The target is glycine cleavage system protein H from Chitinophagaceae, and its partner here is a helical minibinder of 69 residues.

Target sequence: MSLNTITAQRYFTQEHDWIDFKGAVADVGVGKFKLTGFKAIDKIVFADISGYIEAGQLIASVYYKDYQIDLNMPVAGKIAELNGLLVNGEMNRLLPDGACWLVRIIPAKPYDRNGLVPPKEYGMNGKNKHAKS

Starting binder: SEEKELKKIQKEVKKLEKEIEKRANPKQRKEFEKLQKEFDEETKGNKYTKYEASLKRQMLQNFIKIILN

Co-folded model of the target and the binder:
Amino acid sequence: MSLNTITAQRYFTQEHDWIDFKGAVADVGVGKFKLTGFKAIDKIVFADISGYIEAGQLIASVYYKDYQIDLNMPVAGKIAELNGLLVNGEMNRLLPDGACWLVRIIPAKPYDRNGLVPPKEYGMNGKNKHAKS
Amino acid sequence: SEEKELKKIQKEVKKLEKEIEKRANPKQRKEFEKLQKEFDEETKGNKYTKYEASLKRQMLQNFIKIILN
């Protein structure tokens, strides 16, 4: 499984969550390092919201024991889909590396990229002539 | 300033690292070393240094809160 290709396209929010723009839709998930210490996922609660959603609104919460991580809408838009695997109980898919998306959205046009952190090798050939090969 | 805030976060990160080094048992220390290696590999070459520092702070806070406690 090529983990690197997926993560190389991600933008990050200031809350350290990610969005991966796939064209008309974008996948949204929690940042890997926010899950530090989570040994399982006990529950995921998706916010009961519809229609236009502003950046910063809560869209999901992830629980382990008494610990909670919130996922907020990264850019304004609409929720297109909840991840069916997570809804159907395969919640530990979040743990391997944070690759699993929670929510798929349709970003508003134009959407405000203010505050997004681009992929670290965005605009480079990814192999990183400058990075320590 | 951006530089001043970055240095403040970096100082907090060092304090959290020292706390983990002081409190971790041998198993937790191995886990910490693995986590630091993964963090360094995934953040290498990142041009948003304040973003990296704040992410590391959050990760270390979670390590202390969840793994050490």

The site on the target centres on the helical residues K32, F33 and K34 and the strand residue H16. On one side lie the loop from T36 to K39, Y64 and Y67; on the other lie F12, V117 and K120 to Y122. The binder meets this surface with helices 2 and 3. All structures and effects described here are computed predictions, unverified by experiment.

## Mutant 1: K47P+S54D

The starting binder is the first reference. Its loop residue K47 has no steady target contact, while S54 in helix 3 hydrogen-bonds to target H16. Modelled in the complex, K47P+S54D is seemingly a stronger binder, and it becomes the reference. D54 keeps the hydrogen bond, and binder Y51 gains one to the backbone of target T13. Proline may stiffen the loop, or aspartate may suit the histidine better; their contributions cannot be separated.

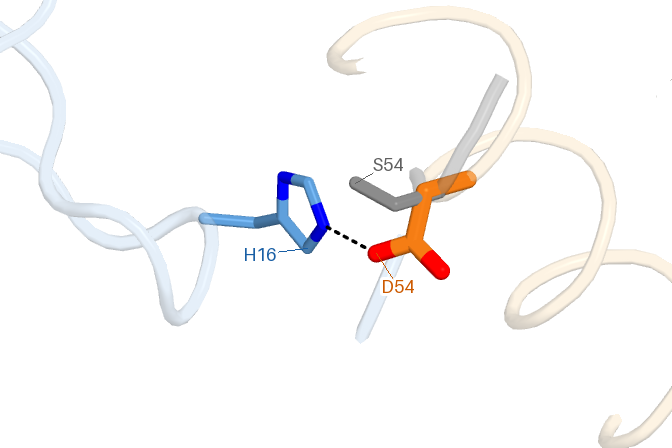
S54D beside target H16, with the old side chain gray, the new one orange and the target residue blue. The close-ups each come from a single predicted structure, whose polar contacts are dashed; the text counts only contacts that most of the models share.

## Mutant 2: E52D

E52 in helix 3 makes no lasting contact with the target. E52D improves the predicted affinity and is carried forward. D52 forms a salt bridge with target K120, while binder E38 loses one with target K32. The shorter side chain may hold its charge in place more readily.

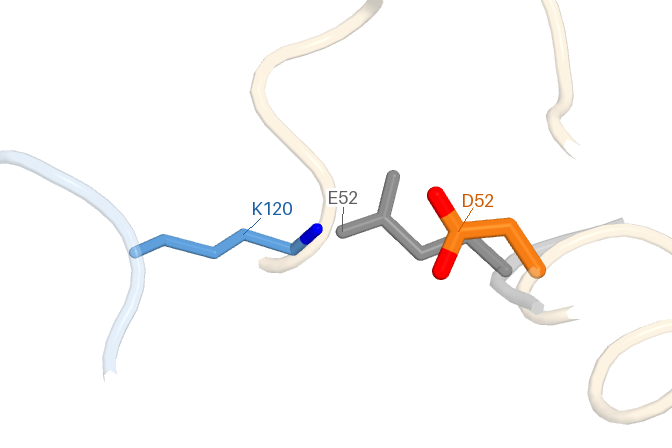
E52D with target K120.

## Mutant 3: E38D

E38 in helix 2 rests against target F33. The E38D mutant is predicted to bind about as strongly as the reference and is not retained. D38 still reaches F33, so the extra methylene of glutamate appears dispensable.

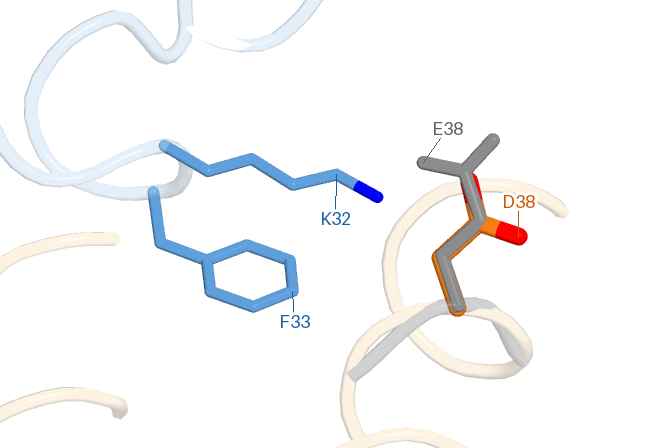
E38D with target K32 and F33.

## Mutant 4: E38R+E42R

Both helix 2 glutamates touch target F33, and E42 also forms a salt bridge with target K32. With E38R+E42R, the modelled association deteriorates sharply, and the reference stands. The mutant cannot be placed reliably on the target, so its contacts are unknown. Repulsion between the arginines and K32 is a plausible cause.

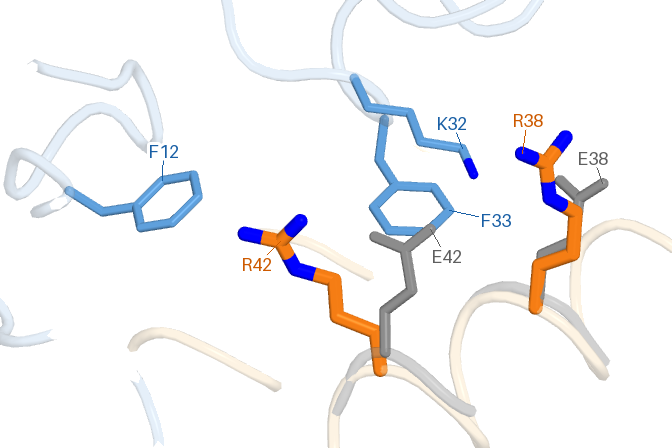
E38R+E42R laid onto the reference pose, with target F12, K32 and F33.

## Mutant 5: Q58D+I66T

In helix 3, Q58 grazes target H16 and K34, while I66 nestles among target G37, F38, Y64 and Y67. Q58D+I66T greatly weakens the predicted interaction and is discarded. D58 only brushes K34. T66 hydrogen-bonds to the backbone of target T36 but loses F38 and Y64. Reduced hydrophobic packing may be responsible, although D58 could also contribute.

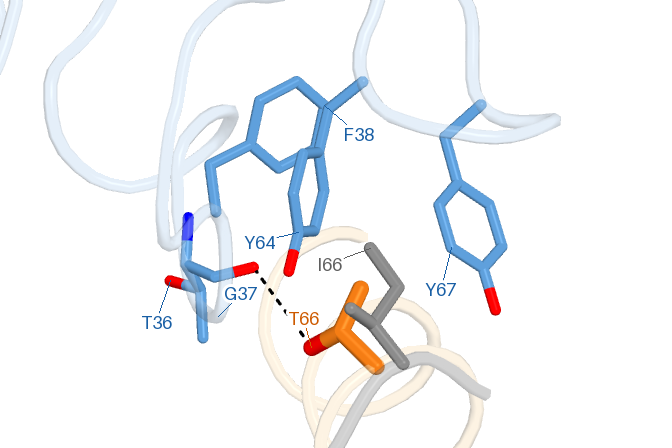
I66T with target T36, G37, F38, Y64 and Y67.

## Mutant 6: E31D+D52H

E31 in helix 2 lightly touches target K39, and D52 pairs with target K120. In the modelled complex, E31D+D52H seems no different as a binder, so the reference stays. The pose shifts: D31 has no steady contact, H52 lies against target Y122 and hydrogen-bonds to its backbone, and binder E38 regains its bridge to target K32. These gains may offset the lost K120 pairing.

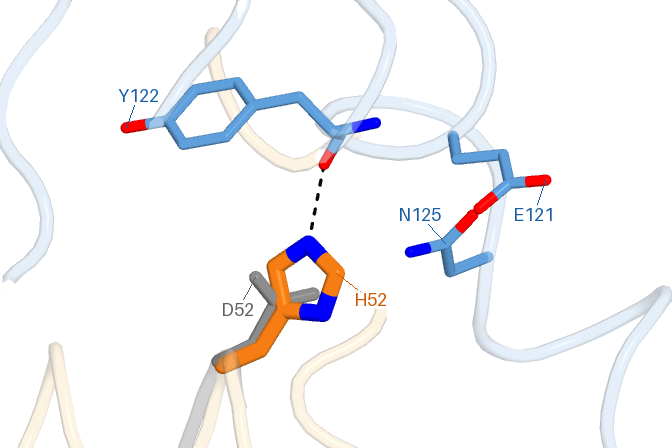
D52H with target E121, Y122 and N125, the old binder laid onto the new pose.

## Mutant 7: D52E+M59Y

D52 bridges to target K120, and M59 in helix 3 covers target F33 and T36. D52E+M59Y conserves the computed affinity and is not adopted. Both new residues keep these contacts, and binder E38 again pairs with target K32. Because E52 reaches K120 here, that bridge is not unique to aspartate, and the contacts do not fully explain the earlier gain from E52D.

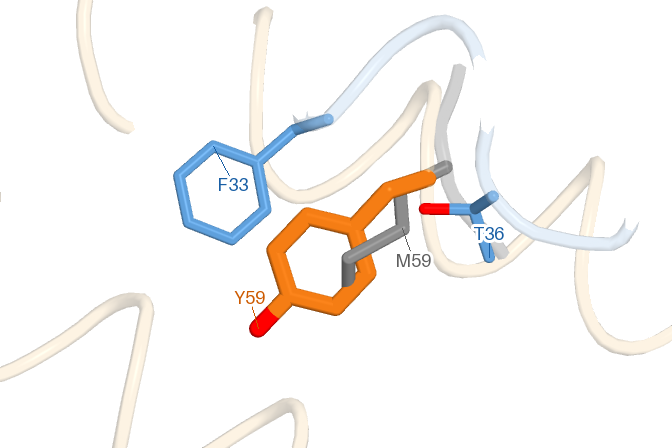
M59Y with target F33 and T36.

## Mutant 8: L55H

L55 in helix 3 sits against target H16 and F33. The L55H mutant is predicted to bind far more weakly than the reference and is dropped. H55 touches the same residues, but binder M59 loses contact with target T36. A polar imidazole is probably costly to bury at the centre of the interface.

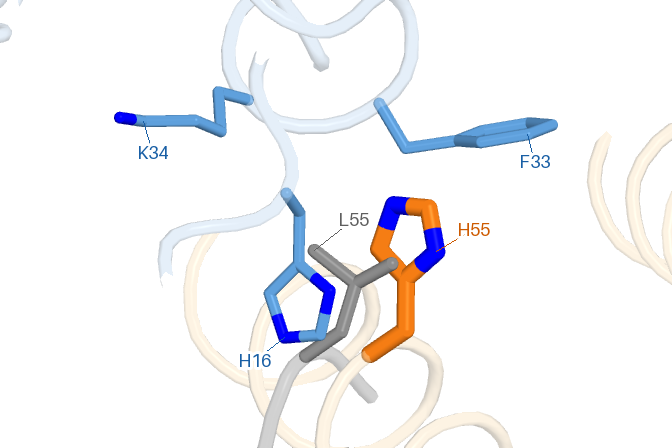
L55H with target H16, F33 and K34.

## Mutant 9: F63Y+K65H

In helix 3, F63 contacts target T36, while K65 lies along target Y67 and shares a backbone hydrogen bond with it. With F63Y+K65H, the predicted association seems to hold, and the reference is unchanged. Y63 still meets T36, and H65 keeps the hydrogen bond without the packing. That packing may matter little, or a restored bridge from binder E38 to target K32 may compensate.

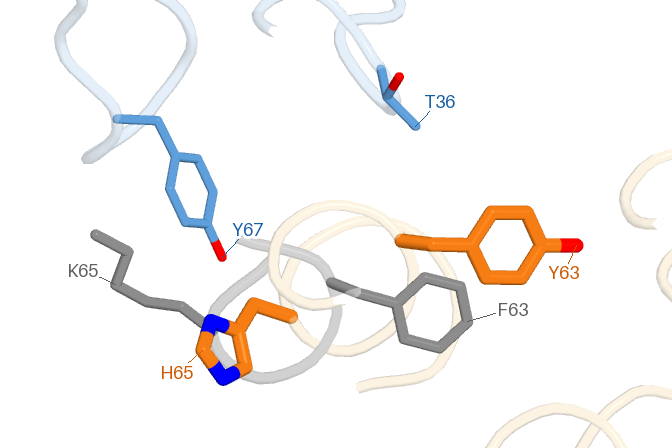
F63Y+K65H with target T36 and Y67.

## Mutant 10: N46G+Q58V

Loop residue N46 has no steady target contact, and Q58 only skims target H16 and K34. N46G+Q58V strengthens the predicted interaction and becomes the reference. V58 packs against K34, and G46 just reaches target K120. Binder P47 gains a backbone hydrogen bond to K120 and D54 settles against H16, while Y51 loses its bond to target T13. Glycine may let the loop approach, and valine may suit the aliphatic stem of K34, but neither is tested alone.

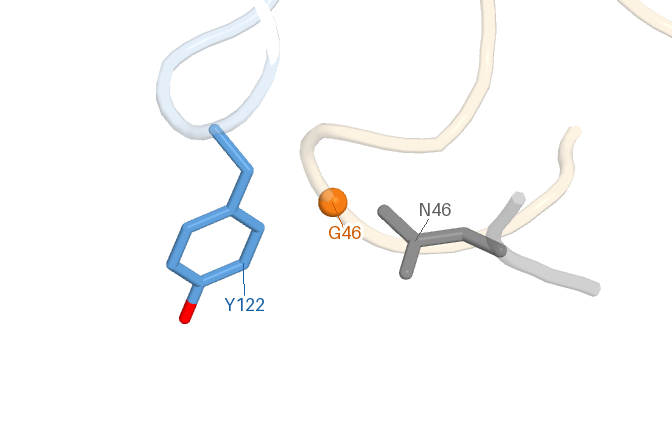
N46G with target Y122, the old binder laid onto the new pose.

## Mutant 11: K44D+L55F

Loop residue K44 brushes target Y122, and L55 contacts target H16 and F33. As modelled, K44D+L55F is seemingly a weaker binder and is set aside. D44 makes no steady contact. F55 keeps both neighbours, adding target G31 and a backbone hydrogen bond to H16. These added contacts do not explain the loss; the ring may be too bulky, or the charge reversal unfavorable.

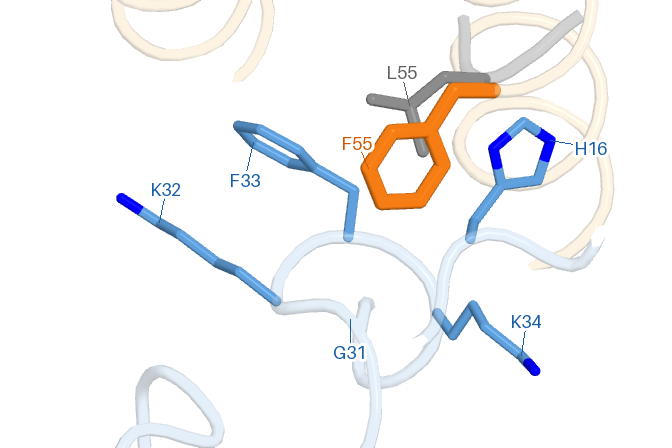
L55F with target H16 and G31 to K34.

## Mutant 12: G45W

G45 in the binder loop makes glancing contact with target K120, E121 and Y122. G45W leaves the predicted affinity about the same and is not kept. W45 lies against K120 and Y122 and makes a backbone hydrogen bond to K120. The loss of glycine's backbone freedom may cancel any benefit.

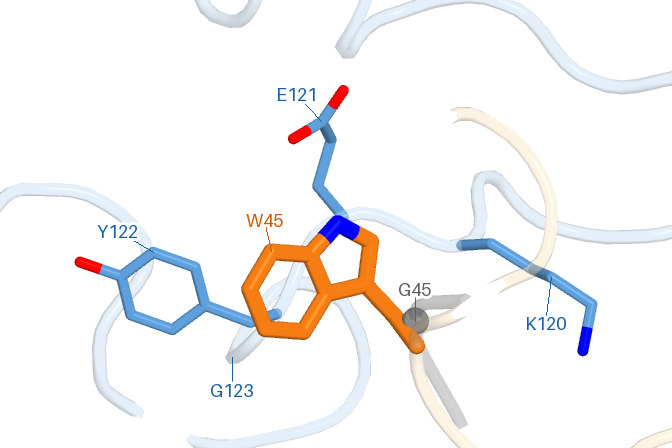
G45W with target K120 to G123.

## Mutant 13: G45Q

The same glycine, at the fringe of target K120 to Y122, now becomes glutamine. This mutant is expected to bind about as strongly as the reference, which stays. Q45 also makes the backbone hydrogen bond to K120, while binder V58 loses its packing against target K34. Two such different replacements faring alike suggest a tolerant position.

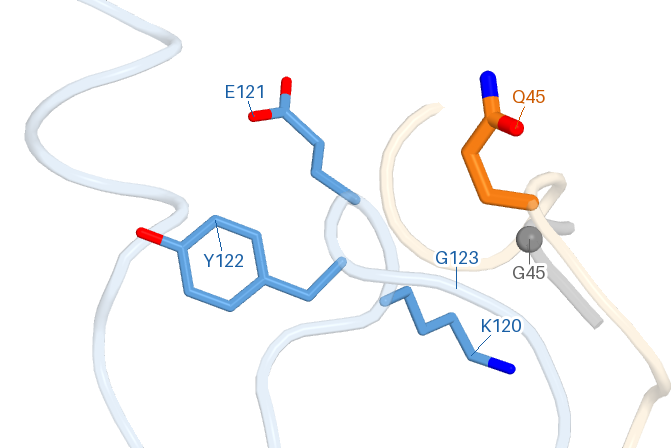
G45Q with target K120 to G123.

## Mutant 14: Y51V+I66F

Y51 in helix 3 touches target F12, H16 and V117 and hydrogen-bonds to H16; I66 occupies the patch around target F38. With Y51V+I66F, the computed association appears to hold, and neither mutation is kept. V51 only grazes target Q14, H16 and V117, whereas F66 retains the patch and adds target K65. Binder N62 gains packing and a hydrogen bond with target Y67, and binder K65 trades its bond to Y67 for a salt bridge with target D66. Gains at one end of the helix may mask losses at the other.

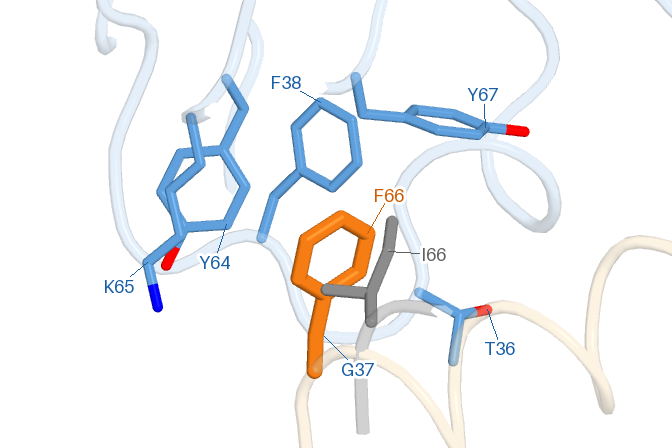
I66F with target G37, F38, Y64, K65 and Y67.

## Mutant 15: E38P+I66H

E38 leans on target F33, and I66 on target G37, F38, Y64 and Y67. E38P+I66H weakens the modelled interaction and is rejected. Both positions keep their partners, although binder L35 moves from target F33 to T36. Proline may distort helix 2, and histidine may be too polar for the aromatic patch.

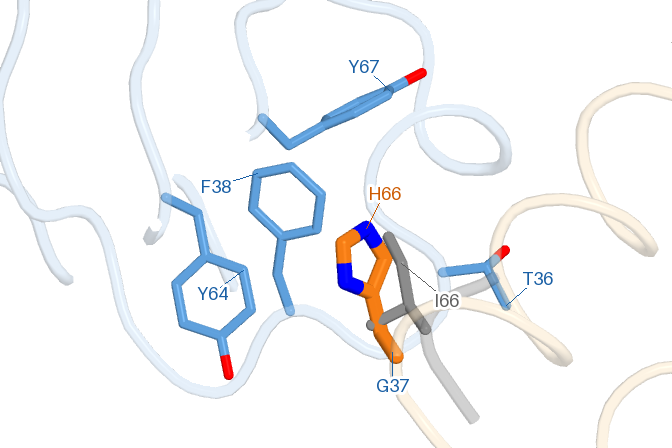
I66H with target T36, G37, F38, Y64 and Y67.

## Mutant 16: L35I+Y51E

L35 in helix 2 contacts target F33, while Y51 spans target F12, H16 and V117. Modelled with the target, L35I+Y51E appears a much weaker binder, so the reference remains. I35 scarcely reaches F33, and E51 retains only V117. Packing thins at both positions, and a carboxylate is probably a poor replacement for the aromatic ring.

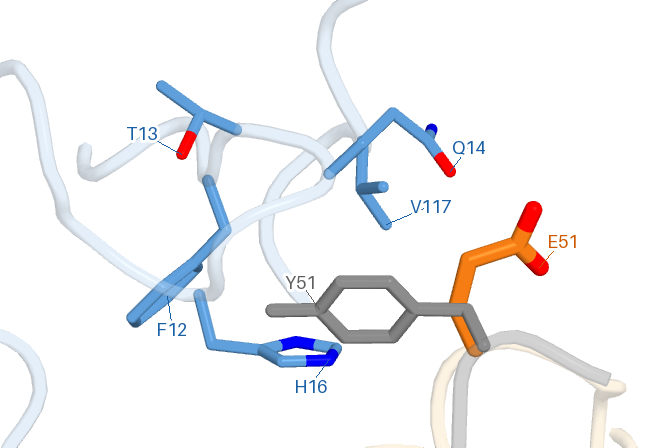
Y51E with target F12, T13, Q14, H16 and V117.

## Mutant 17: F39Y

F39 in helix 2 packs against target F33. F39Y conserves the predicted affinity and is not carried forward. Y39 maintains the ring contact, although binder E42 no longer packs against target K32. The added hydroxyl appears to be tolerated without benefit.

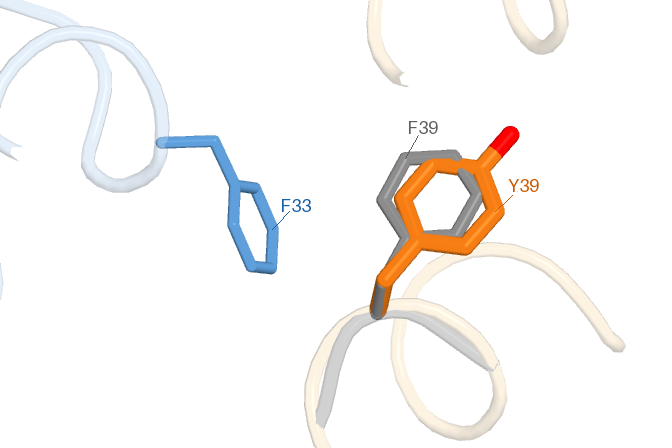
F39Y with target F33.

## Mutant 18: D54T+I66H

D54 touches and hydrogen-bonds to target H16, and I66 meets target G37, F38, Y64 and Y67. The D54T+I66H mutant is predicted to bind more weakly than the reference and is dropped. T54 keeps only the hydrogen bond, while H66 has the same neighbours as isoleucine. Binder Y51 regains its bond to target T13, and binder K65 loses its bond to target Y67. Both mutants containing I66H fare worse, which implicates the histidine without isolating it.

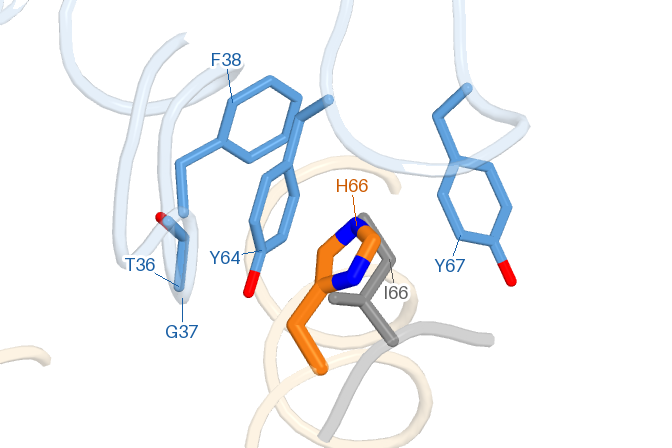
I66H beside target T36 to F38, Y64 and Y67.

## The resulting design

The best design is mutant 10, which carries N46G+K47P+E52D+S54D+Q58V. It is predicted to bind far better than the starting binder, and its interface is modelled with confidence.

Final binder: SEEKELKKIQKEVKKLEKEIEKRANPKQRKEFEKLQKEFDEETKGGPYTKYDADLKRVMLQNFIKIILN

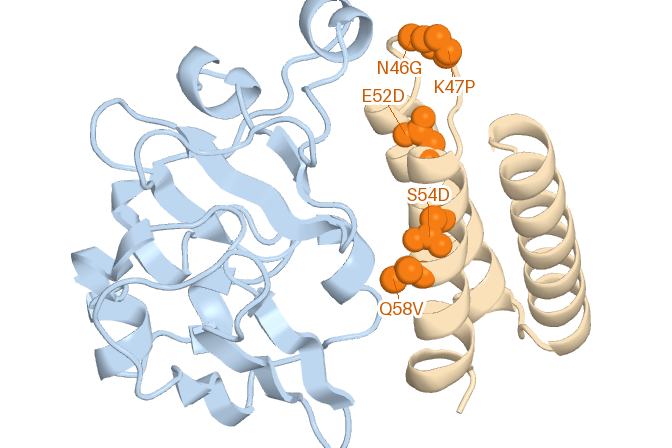
The final complex, with the target pale blue, the binder pale orange and side chains that differ from the start as orange spheres.

## What the target wants

The predictions favor a nonpolar core over target F33 and T36, supplied by binder L35, F39, L55, M59 and F63. Leucine is the best residue tried at 55, whereas tyrosine appears acceptable at 39, 59 and 63. The core is flanked by an aromatic ring at binder position 51, facing target F12, H16 and V117, and by a sizeable hydrophobic residue at 66, facing target F38, Y64 and Y67.

Around these, the favored design sets acidic side chains against the target's lysines and histidine: binder E31 with K39, E42 with K32, D52 with K120 and D54 with H16. It also places valine at 58 against target K34, and glycine and proline at 46 and 47 near target K120.

The predictions argue against histidine at binder position 55 and against arginines at 38 and 42 together. Less directly, since the evidence comes from double mutants, they disfavor polar residues at 66, glutamate at 51 and proline within helix 2. Extra contacts from loop position 45 bring no predicted gain in affinity.